An antibody against a lysine-rich protein surface

A surface that mixes lysines with exposed nonpolar side chains and open backbone poses a problem of fit: a partner must complement the charges, cover the greasy patches and replace the hydrogen bonds of displaced water. Here that surface belongs to a bacterial protein containing a methylated-DNA-[protein]-cysteine S-methyltransferase DNA binding domain, and the binder is an antibody Fv. All structures and verdicts on binding are predictions, untested by experiment.

Target sequence: MSKFKDGVIKVVSKVPYGKVVSYGQVALYIGIPRAARQVGWTLNRMEGVENVPWWRVINNQGRISIKGSKYTAQDQRKLLIEEGVKVNDDLTLDIEKYRFVPNQNSLEKLGMDSIYLEMISTKIPYSKYFPKGRLAKLTKKVQK

Starting antibody: VH: QVQLQESGPGLVAPSQSLSITCTVSGFSLTDDVVNWVRQPPGKGLEWLGMINFKGITFYNSALKSRLSISKDNSKSQVFLKMNSLHTDDTARYYCARNDPGLIVYWGQGTTVTVSS VL: DIVLTQSPASLSASVGETVTITCRASGNIGEELAWYQQKQGKSPQLLVYYADNLEDGVPSRFSGSGSGTQYSLKINSLQPDDFGSYYCQHHGRTSTFGGGTKLEIK

The two are predicted to dock like this:
């Protein structure tokens, strides 16, 4: 539990101003791909208690979906708008416009296992959530 | 194509006000953030402020009392106003659009000289 | 407000040399730092974002690094087109540029 929470804090704290990630991305980056719902519950319990940018995490369809928390969906929308993220009145946004994908150095600093990273980054549907530059380097290396 | 073009007065007297218009194309002011940045001759870049898609503004704290940024979405125009001009306000003024979180698309800039 | 201190303010170098420009932040900025190049008479262009991500189309001889309060831009094997001014920037709710580094041909 505390190790999972620490992983969530580390990943979410890397999401920069004006960008977002999905709950599923956070789960991928802590090494537990199926834990997206647990990520949501963990963030919910730390709102207002931890200094972490929890408002930068949304569902993968680009919708604000927080429930039963200290903050409302409109509070999250306001925080994102102040960071320059366009959030529609219906709590939707173009997630692909604002999606953050950490580079390989950032993923390694988060403590991701290199074998896990190599395996998961090539696996559909996960490959789009990992840096293209690493895949491009692997492709060039193979072609030599 | 994303384009921004600044239009300003060229020469302005001290103590007067500066007004610069940024005309944009290739994107909508209802979708994106526009920044203002200036550069005095031979000197560095200075961020002045920004306006987001809802019209919320943020300003450089050192200049905030003299600055006003506004926009007209229907005309695709962003406006910079600066009051109480001094000769130190002589600079090239740029407007620039973010690509979420980063200033990527810059106008050519317009030179404003503050001189009697 | 965050203050960014660039050094050196100016630098002379020859084609083929490697140079490093530094940017020190007055507080931890969490790698939210960009590098811009400005050639004489032109608008700034983004080179590096989030400390170490190279913008598309920027030659690989450019690299950024750093964390916390200390950041660097390294240019390997200088080319004639690389001479000009370089600025670091912290971007957030408000924004700050460093004072700049003028890179001149020796």
């Amino acid at each position: 539990m505390s190790k999972f929470k620490d992983g969530v804090i580390k990943v979410v704290s890397k999401v920069p101003y004006g960008k977002v990630v999905s709950y599923g991305q956070v789960a991928l980056y802590i090494g537990i791909p199926r834990a997206a719902r647990q990520v949501g519950w963990t963030l919910n319990r730390m709102e207002g208690v931890e200094n972490v940018p929890w408002w930068r995490v949304i569902n993968n369809q680009g919708r604000i979906s927080i429930k039963g928390s200290k903050y409302t969906a409109q509070d999250q929308r306001k925080l994102l708008i102040e960071e320059g993220v366009k959030v529609n009145d219906d709590l939707t946004l173009d997630i692909e416009k604002y999606r953050f994908v950490p580079n390989q150095n950032s993923l390694e600093k988060l403590g991701m296992d290199s074998i896990y990273l190599e395996m998961i980054s090539t696996k559909i549907p996960y490959s789009k959530y990992f840096p293209k530059g690493r895949l491009a380097k692997l492709t060039k290396k193979v072609q030599k | 194509q994303v384009q921004l073009q600044e239009s300003g007065p060229g020469l302005v007297a001290p103590s007067q006000s500066l007004s610069i218009t940024c005309t944009v194309s290739g994107f909508s002011l209802t979708d994106d953030v526009v920044n203002w940045v200036r550069q005095p001759p031979g000197k560095g870049l200075e961020w002045l402020g920004m306006i987001n898609f809802k019209g919320i503004t943020f300003y450089n704290s050192a200049l905030k009392s003299r600055l006003s940024i506004s926009k007209d979405n229907s005309k695709s125009q962003v406006f910079l106003k600066m009051n109480s001009l001094h000769t130190d306000d002589t600079a090239r003024y740029y407007c620039a659009r973010n690509d979420p979180g980063l200033i990527v698309y810059w106008g050519q800039g317009t030179t404003v000289t503050v001189s009697s | 407000d965050i203050v960014l201190t660039q050094s050196p303010a100016s630098l002379s170098a020859s084609v083929g040399e490697t140079v490093t420009i530094t940017c020190r932040a007055s507080g931890n900025i969490g790698e939210e730092l960009a590098w811009y190049q400005q050639k004489q008479g032109k608008s700034p262009q983004l080179l590096v974002y989030y400390a170490d991500n190279l913008e598309d189309g920027v030659p690989s001889r450019f690299s950024g690094s750093g964390s916390g309060t200390q950041y660097s831009l390294k240019i390997n094997s200088l080319q004639p087109d690389d001479f000009g001014s370089y600025y670091c920037q912290h971007h957030g709710r408000t924004s700050t540029f460093g004072g700049g580094t003028k890179l001149e041909i020796k």

Numbering is sequential along each chain, and residues without a chain label belong to the target. Each trial modifies the best design so far, called the incumbent.

The first trial swaps heavy-chain threonine 30 to alanine, heavy-chain aspartate 31 to asparagine and light-chain glycine 92 to tyrosine. The variant is far inferior by the score and cannot be placed reliably. Heavy-chain Asp31 normally forms a salt bridge with Lys86 and a backbone hydrogen bond to Lys97, while the heavy-chain Thr30 backbone bonds to Lys86. Lost charge is a plausible cause, but so is new bulk where the glycine grazes Tyr17.

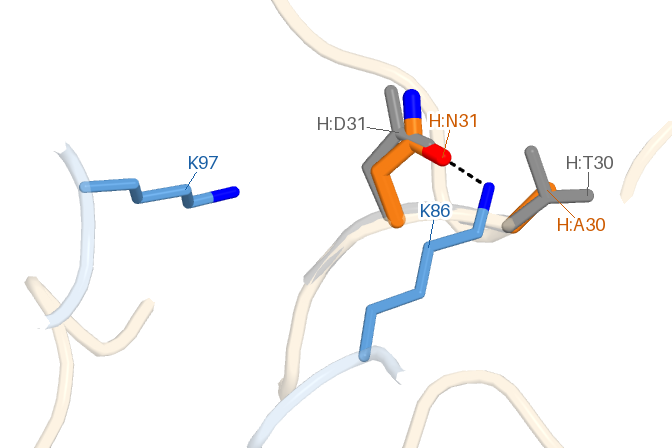
Heavy-chain aspartate 31 to asparagine and threonine 30 to alanine near Lys86 and Lys97, with old side chains gray, new ones orange and target residues blue. Only one of the repeated predictions is pictured each time, with dashes for its possible hydrogen bonds; the text follows the consensus of the predictions, so the two can differ.

Next comes heavy-chain phenylalanine 53 to isoleucine. The predicted effect is strongly negative. The phenyl ring lies against Ile81, Val85 and Lys86, whereas the variant finds no dependable binding mode. Nonpolar character alone is apparently insufficient here.

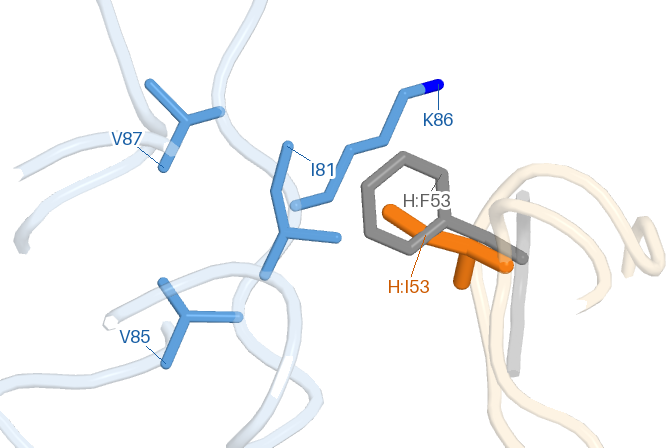
Heavy-chain phenylalanine 53 to isoleucine, overlaid on the earlier pose beside Ile81, Val85 and Lys86.

With light-chain tyrosine 50 to phenylalanine, the modelled interaction gets much weaker. Both rings rest on Pro16 and Phe100, so the contacts do not explain the loss. Since only the hydroxyl is removed, it presumably contributes something beyond this packing.

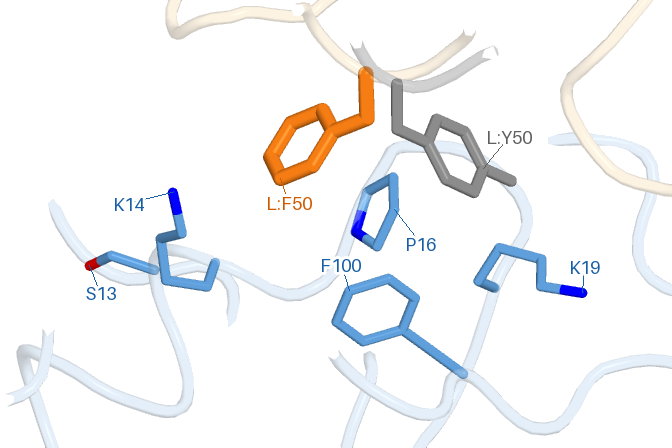
Light-chain tyrosine 50 to phenylalanine, with Pro16, Lys19 and Phe100.

The following trial pairs heavy-chain phenylalanine 53 to valine with light-chain glutamate 32 to aspartate. It is superior by the score and becomes the incumbent. Valine keeps the Lys86 contact but leaves Ile81 and Val85. The shorter acid gives up its hydrogen bond to the Tyr17 backbone and only skims Pro16 and Tyr17. Heavy-chain Val33 now meets Gly84, while heavy-chain Thr30 loses its bond to Lys86 and light-chain Arg93 leaves Tyr17. These mostly thinner contacts explain neither the gain nor why valine is tolerated where isoleucine is not.

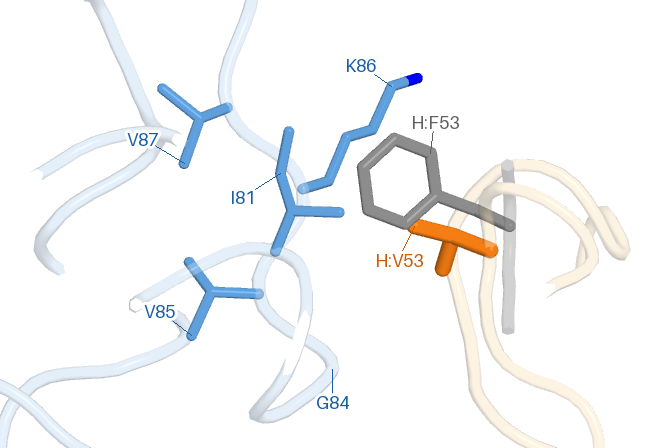
Heavy-chain phenylalanine 53 to valine, with Ile81, Gly84, Val85 and Lys86.

Swapping heavy-chain aspartate 31 to tryptophan and light-chain tyrosine 50 to leucine is predicted to diminish binding sharply. The placement becomes uncertain. One swap removes the charge facing Lys86 and the other the ring over Pro16 and Phe100, and either could be responsible.

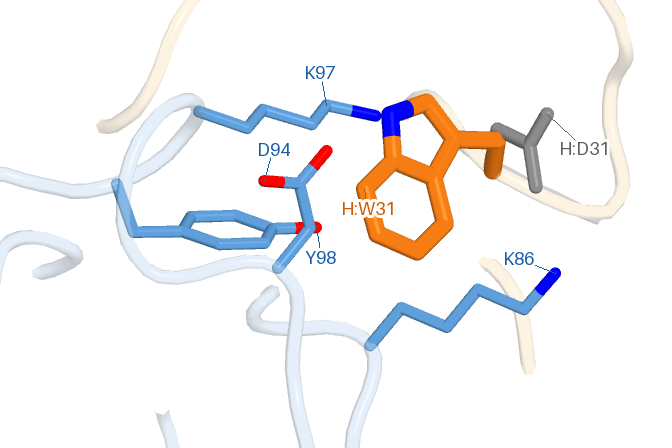
Heavy-chain aspartate 31 to tryptophan, superposed on the earlier pose near Lys86, Lys97 and Tyr98.

Another trial combines heavy-chain threonine 30 to glutamine, heavy-chain valine 104 to glutamine and light-chain tyrosine 49 to leucine. This is expected to hurt badly, and no trustworthy complex emerges. The threonine only brushes Lys86, and the other two, in the third heavy-chain loop and the light-chain framework, have no lasting target contact. The damage may therefore be indirect, through the support of the binding loops.

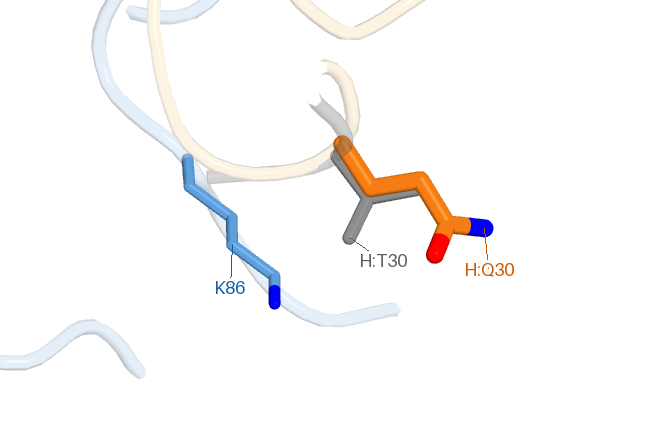
Heavy-chain threonine 30 to glutamine beside Lys86.

Light-chain glycine 30 to arginine is predicted to boost binding, and the swap is kept. The glycine has no stable hold on the target, but arginine lies against Ser13 and Asn51 and hydrogen-bonds to the Asn51 backbone. Its long chain and donor-rich tip seem to extend the interface from the first light-chain loop.

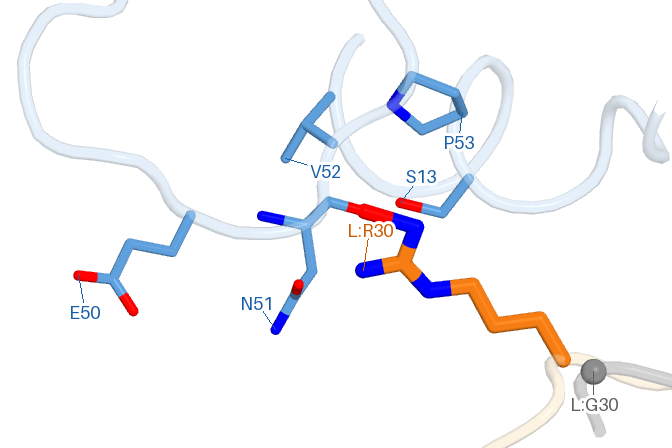
Light-chain glycine 30 to arginine, with Ser13, Glu50 and Asn51.

Heavy-chain aspartate 32 to glutamate leaves the score essentially unchanged, so the incumbent stays. Either acid forms a salt bridge with Lys97, whose flexible side chain can probably accommodate the extra methylene. Light-chain Arg30 stops packing against Asn51, at no evident cost.

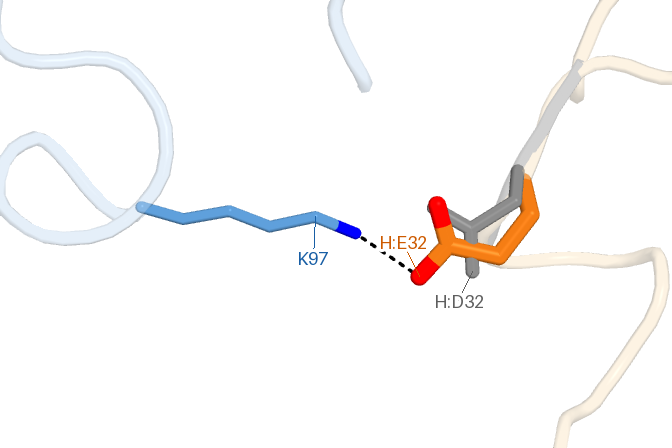
Heavy-chain aspartate 32 to glutamate opposite Lys97.

For heavy-chain aspartate 31 to isoleucine, the predicted effect is large and negative. The variant has no reliable docking arrangement. This swap isolates the position, and since a hydrocarbon cannot pair with Lys86, it supports the inference that the salt bridge anchors the complex.

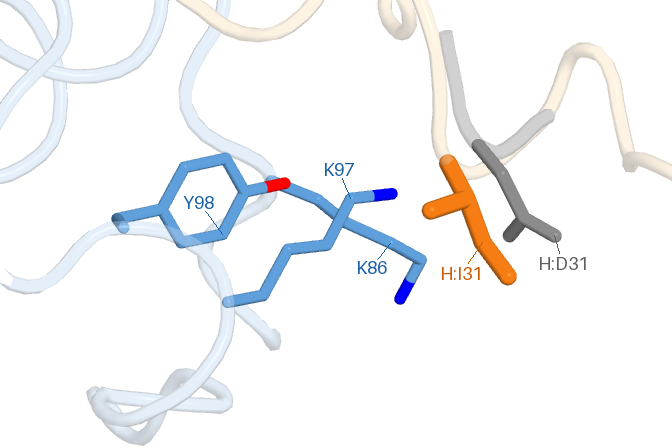
Heavy-chain aspartate 31 to isoleucine, with Lys86, Lys97 and Tyr98.

Changing heavy-chain aspartate 31 to serine and light-chain aspartate 32 to asparagine gives a design far inferior by the score. Its position on the target is unresolved. Serine lacks the charge for Lys86, and the amide replaces an acid that, in the present incumbent, hydrogen-bonds to the Tyr17 backbone. The heavy-chain swap could suffice, so the asparagine cannot be judged separately.

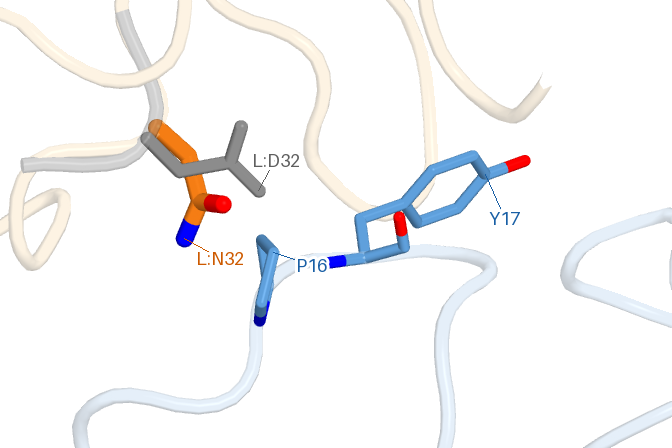
Light-chain aspartate 32 to asparagine, placed on the earlier pose next to Pro16 and Tyr17.

With light-chain leucine 54 to tyrosine and aspartate 56 to glycine, the modelled interaction stays about level, and the swaps are not retained. Neither position, in the second light-chain loop, engages the target consistently before or after. Light-chain Asp52 gains a backbone hydrogen bond to Asn103, while light-chain Arg30 releases Asn51 and light-chain Asp32 loses its bond to Tyr17.

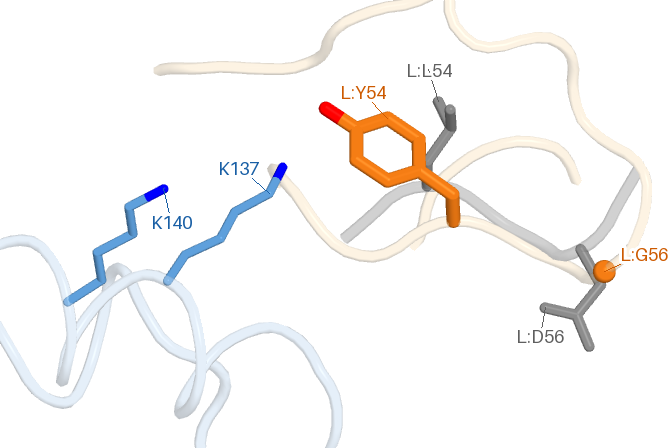
Light-chain leucine 54 to tyrosine and aspartate 56 to glycine, with Lys137 and Lys140.

Light-chain arginine 93 to alanine is expected to hurt greatly. In the incumbent, this arginine forms a salt bridge from the third light-chain loop to Glu82, while alanine manages only a glancing contact with Tyr17. Light-chain Arg30 also loses its packing against Asn51, but that occurs in neutral trials too, making the lost charge pair the likelier cause.

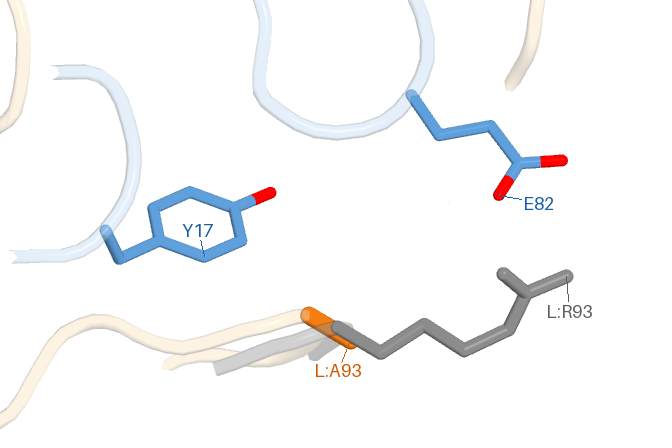
Light-chain arginine 93 to alanine, with Tyr17 and Glu82.

The next trial joins heavy-chain aspartate 32 to glutamate, heavy-chain valine 53 to tyrosine and light-chain histidine 91 to glutamine. The modelled interaction gets stronger, and all three pass into the incumbent. Tyrosine covers Ile81, Val85 and Lys86, as the original phenylalanine does, and adds a hydrogen bond to the Val87 backbone. Glutamate keeps the Lys97 salt bridge, and glutamine, like histidine, sits against Tyr17. Heavy-chain Thr30 regains its bond to Lys86, while light-chain Arg30 packs on Asn51 no longer. Tyrosine offers an appealing explanation, but its contribution is not isolated.

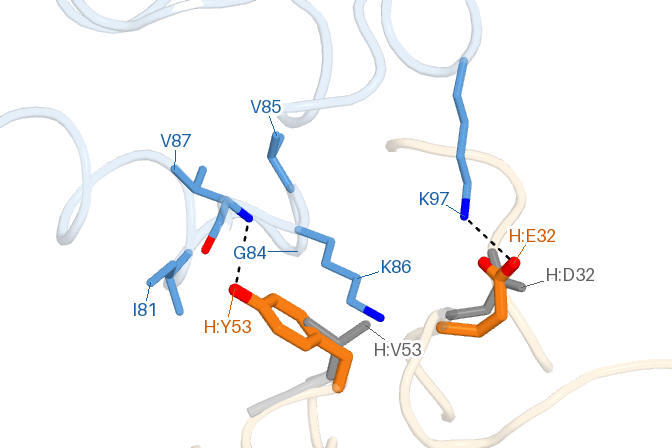
Heavy-chain valine 53 to tyrosine and aspartate 32 to glutamate, with Ile81, Val85, Lys86, Val87 and Lys97.

Heavy-chain glycine 101 to tyrosine is predicted to diminish binding substantially. The glycine, in the third heavy-chain loop, lightly touches Tyr17 and Gly18, whereas the ring meets Lys19. Heavy-chain Tyr53 gains a hydrogen bond to the Val85 backbone, but light-chain Arg30 loses both Ser13 and Asn51. The added bulk may shift the antibody or strain a loop suited to glycine.

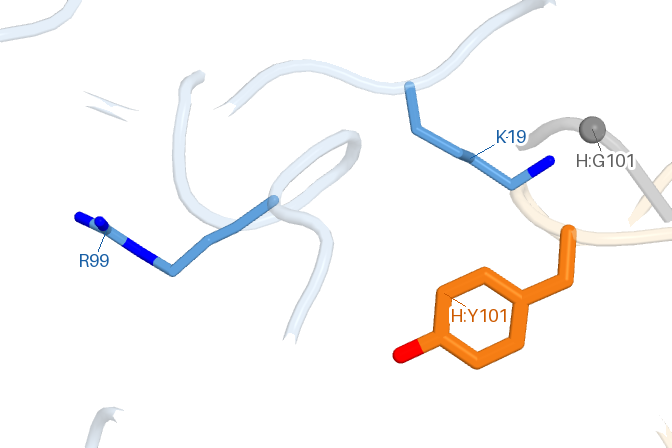
Heavy-chain glycine 101 to tyrosine near Lys19 and Arg99, with the old binder overlaid on the new pose.

The best design carries heavy-chain Glu32 and Tyr53 with light-chain Arg30, Asp32 and Gln91. It is far superior to the start by the score, and its interface is confidently predicted.

Final antibody: VH: QVQLQESGPGLVAPSQSLSITCTVSGFSLTDEVVNWVRQPPGKGLEWLGMINYKGITFYNSALKSRLSISKDNSKSQVFLKMNSLHTDDTARYYCARNDPGLIVYWGQGTTVTVSS VL: DIVLTQSPASLSASVGETVTITCRASGNIREDLAWYQQKQGKSPQLLVYYADNLEDGVPSRFSGSGSGTQYSLKINSLQPDDFGSYYCQHQGRTSTFGGGTKLEIK

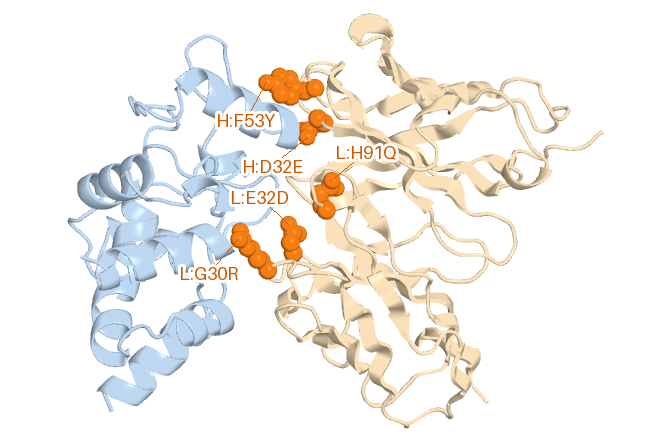
The final complex, with the target pale blue, the antibody pale orange and side chains that differ from the start as orange spheres.

On this target, the predictions favor acids opposite the lysines: heavy-chain Asp31 for Lys86, either acid at heavy-chain 32 for Lys97, and light-chain Glu31, never varied, for Lys14. The favored design places tyrosine at heavy-chain 53 over Ile81 and Val85, although valine is also tolerated, and tyrosine at light-chain 50 over Pro16 and Phe100. Polar partners complete it, with light-chain Arg30 and Asp32 bonding to the Asn51 and Tyr17 backbones and light-chain Asp52 and Asn53 to Asn103. Light-chain Arg93 appears worth keeping, even though its Glu82 bridge is not a steady feature of every model. The predictions argue against neutral residues at heavy-chain 31, isoleucine at heavy-chain 53, removal of the light-chain Tyr50 hydroxyl, and a bulky ring at heavy-chain 101.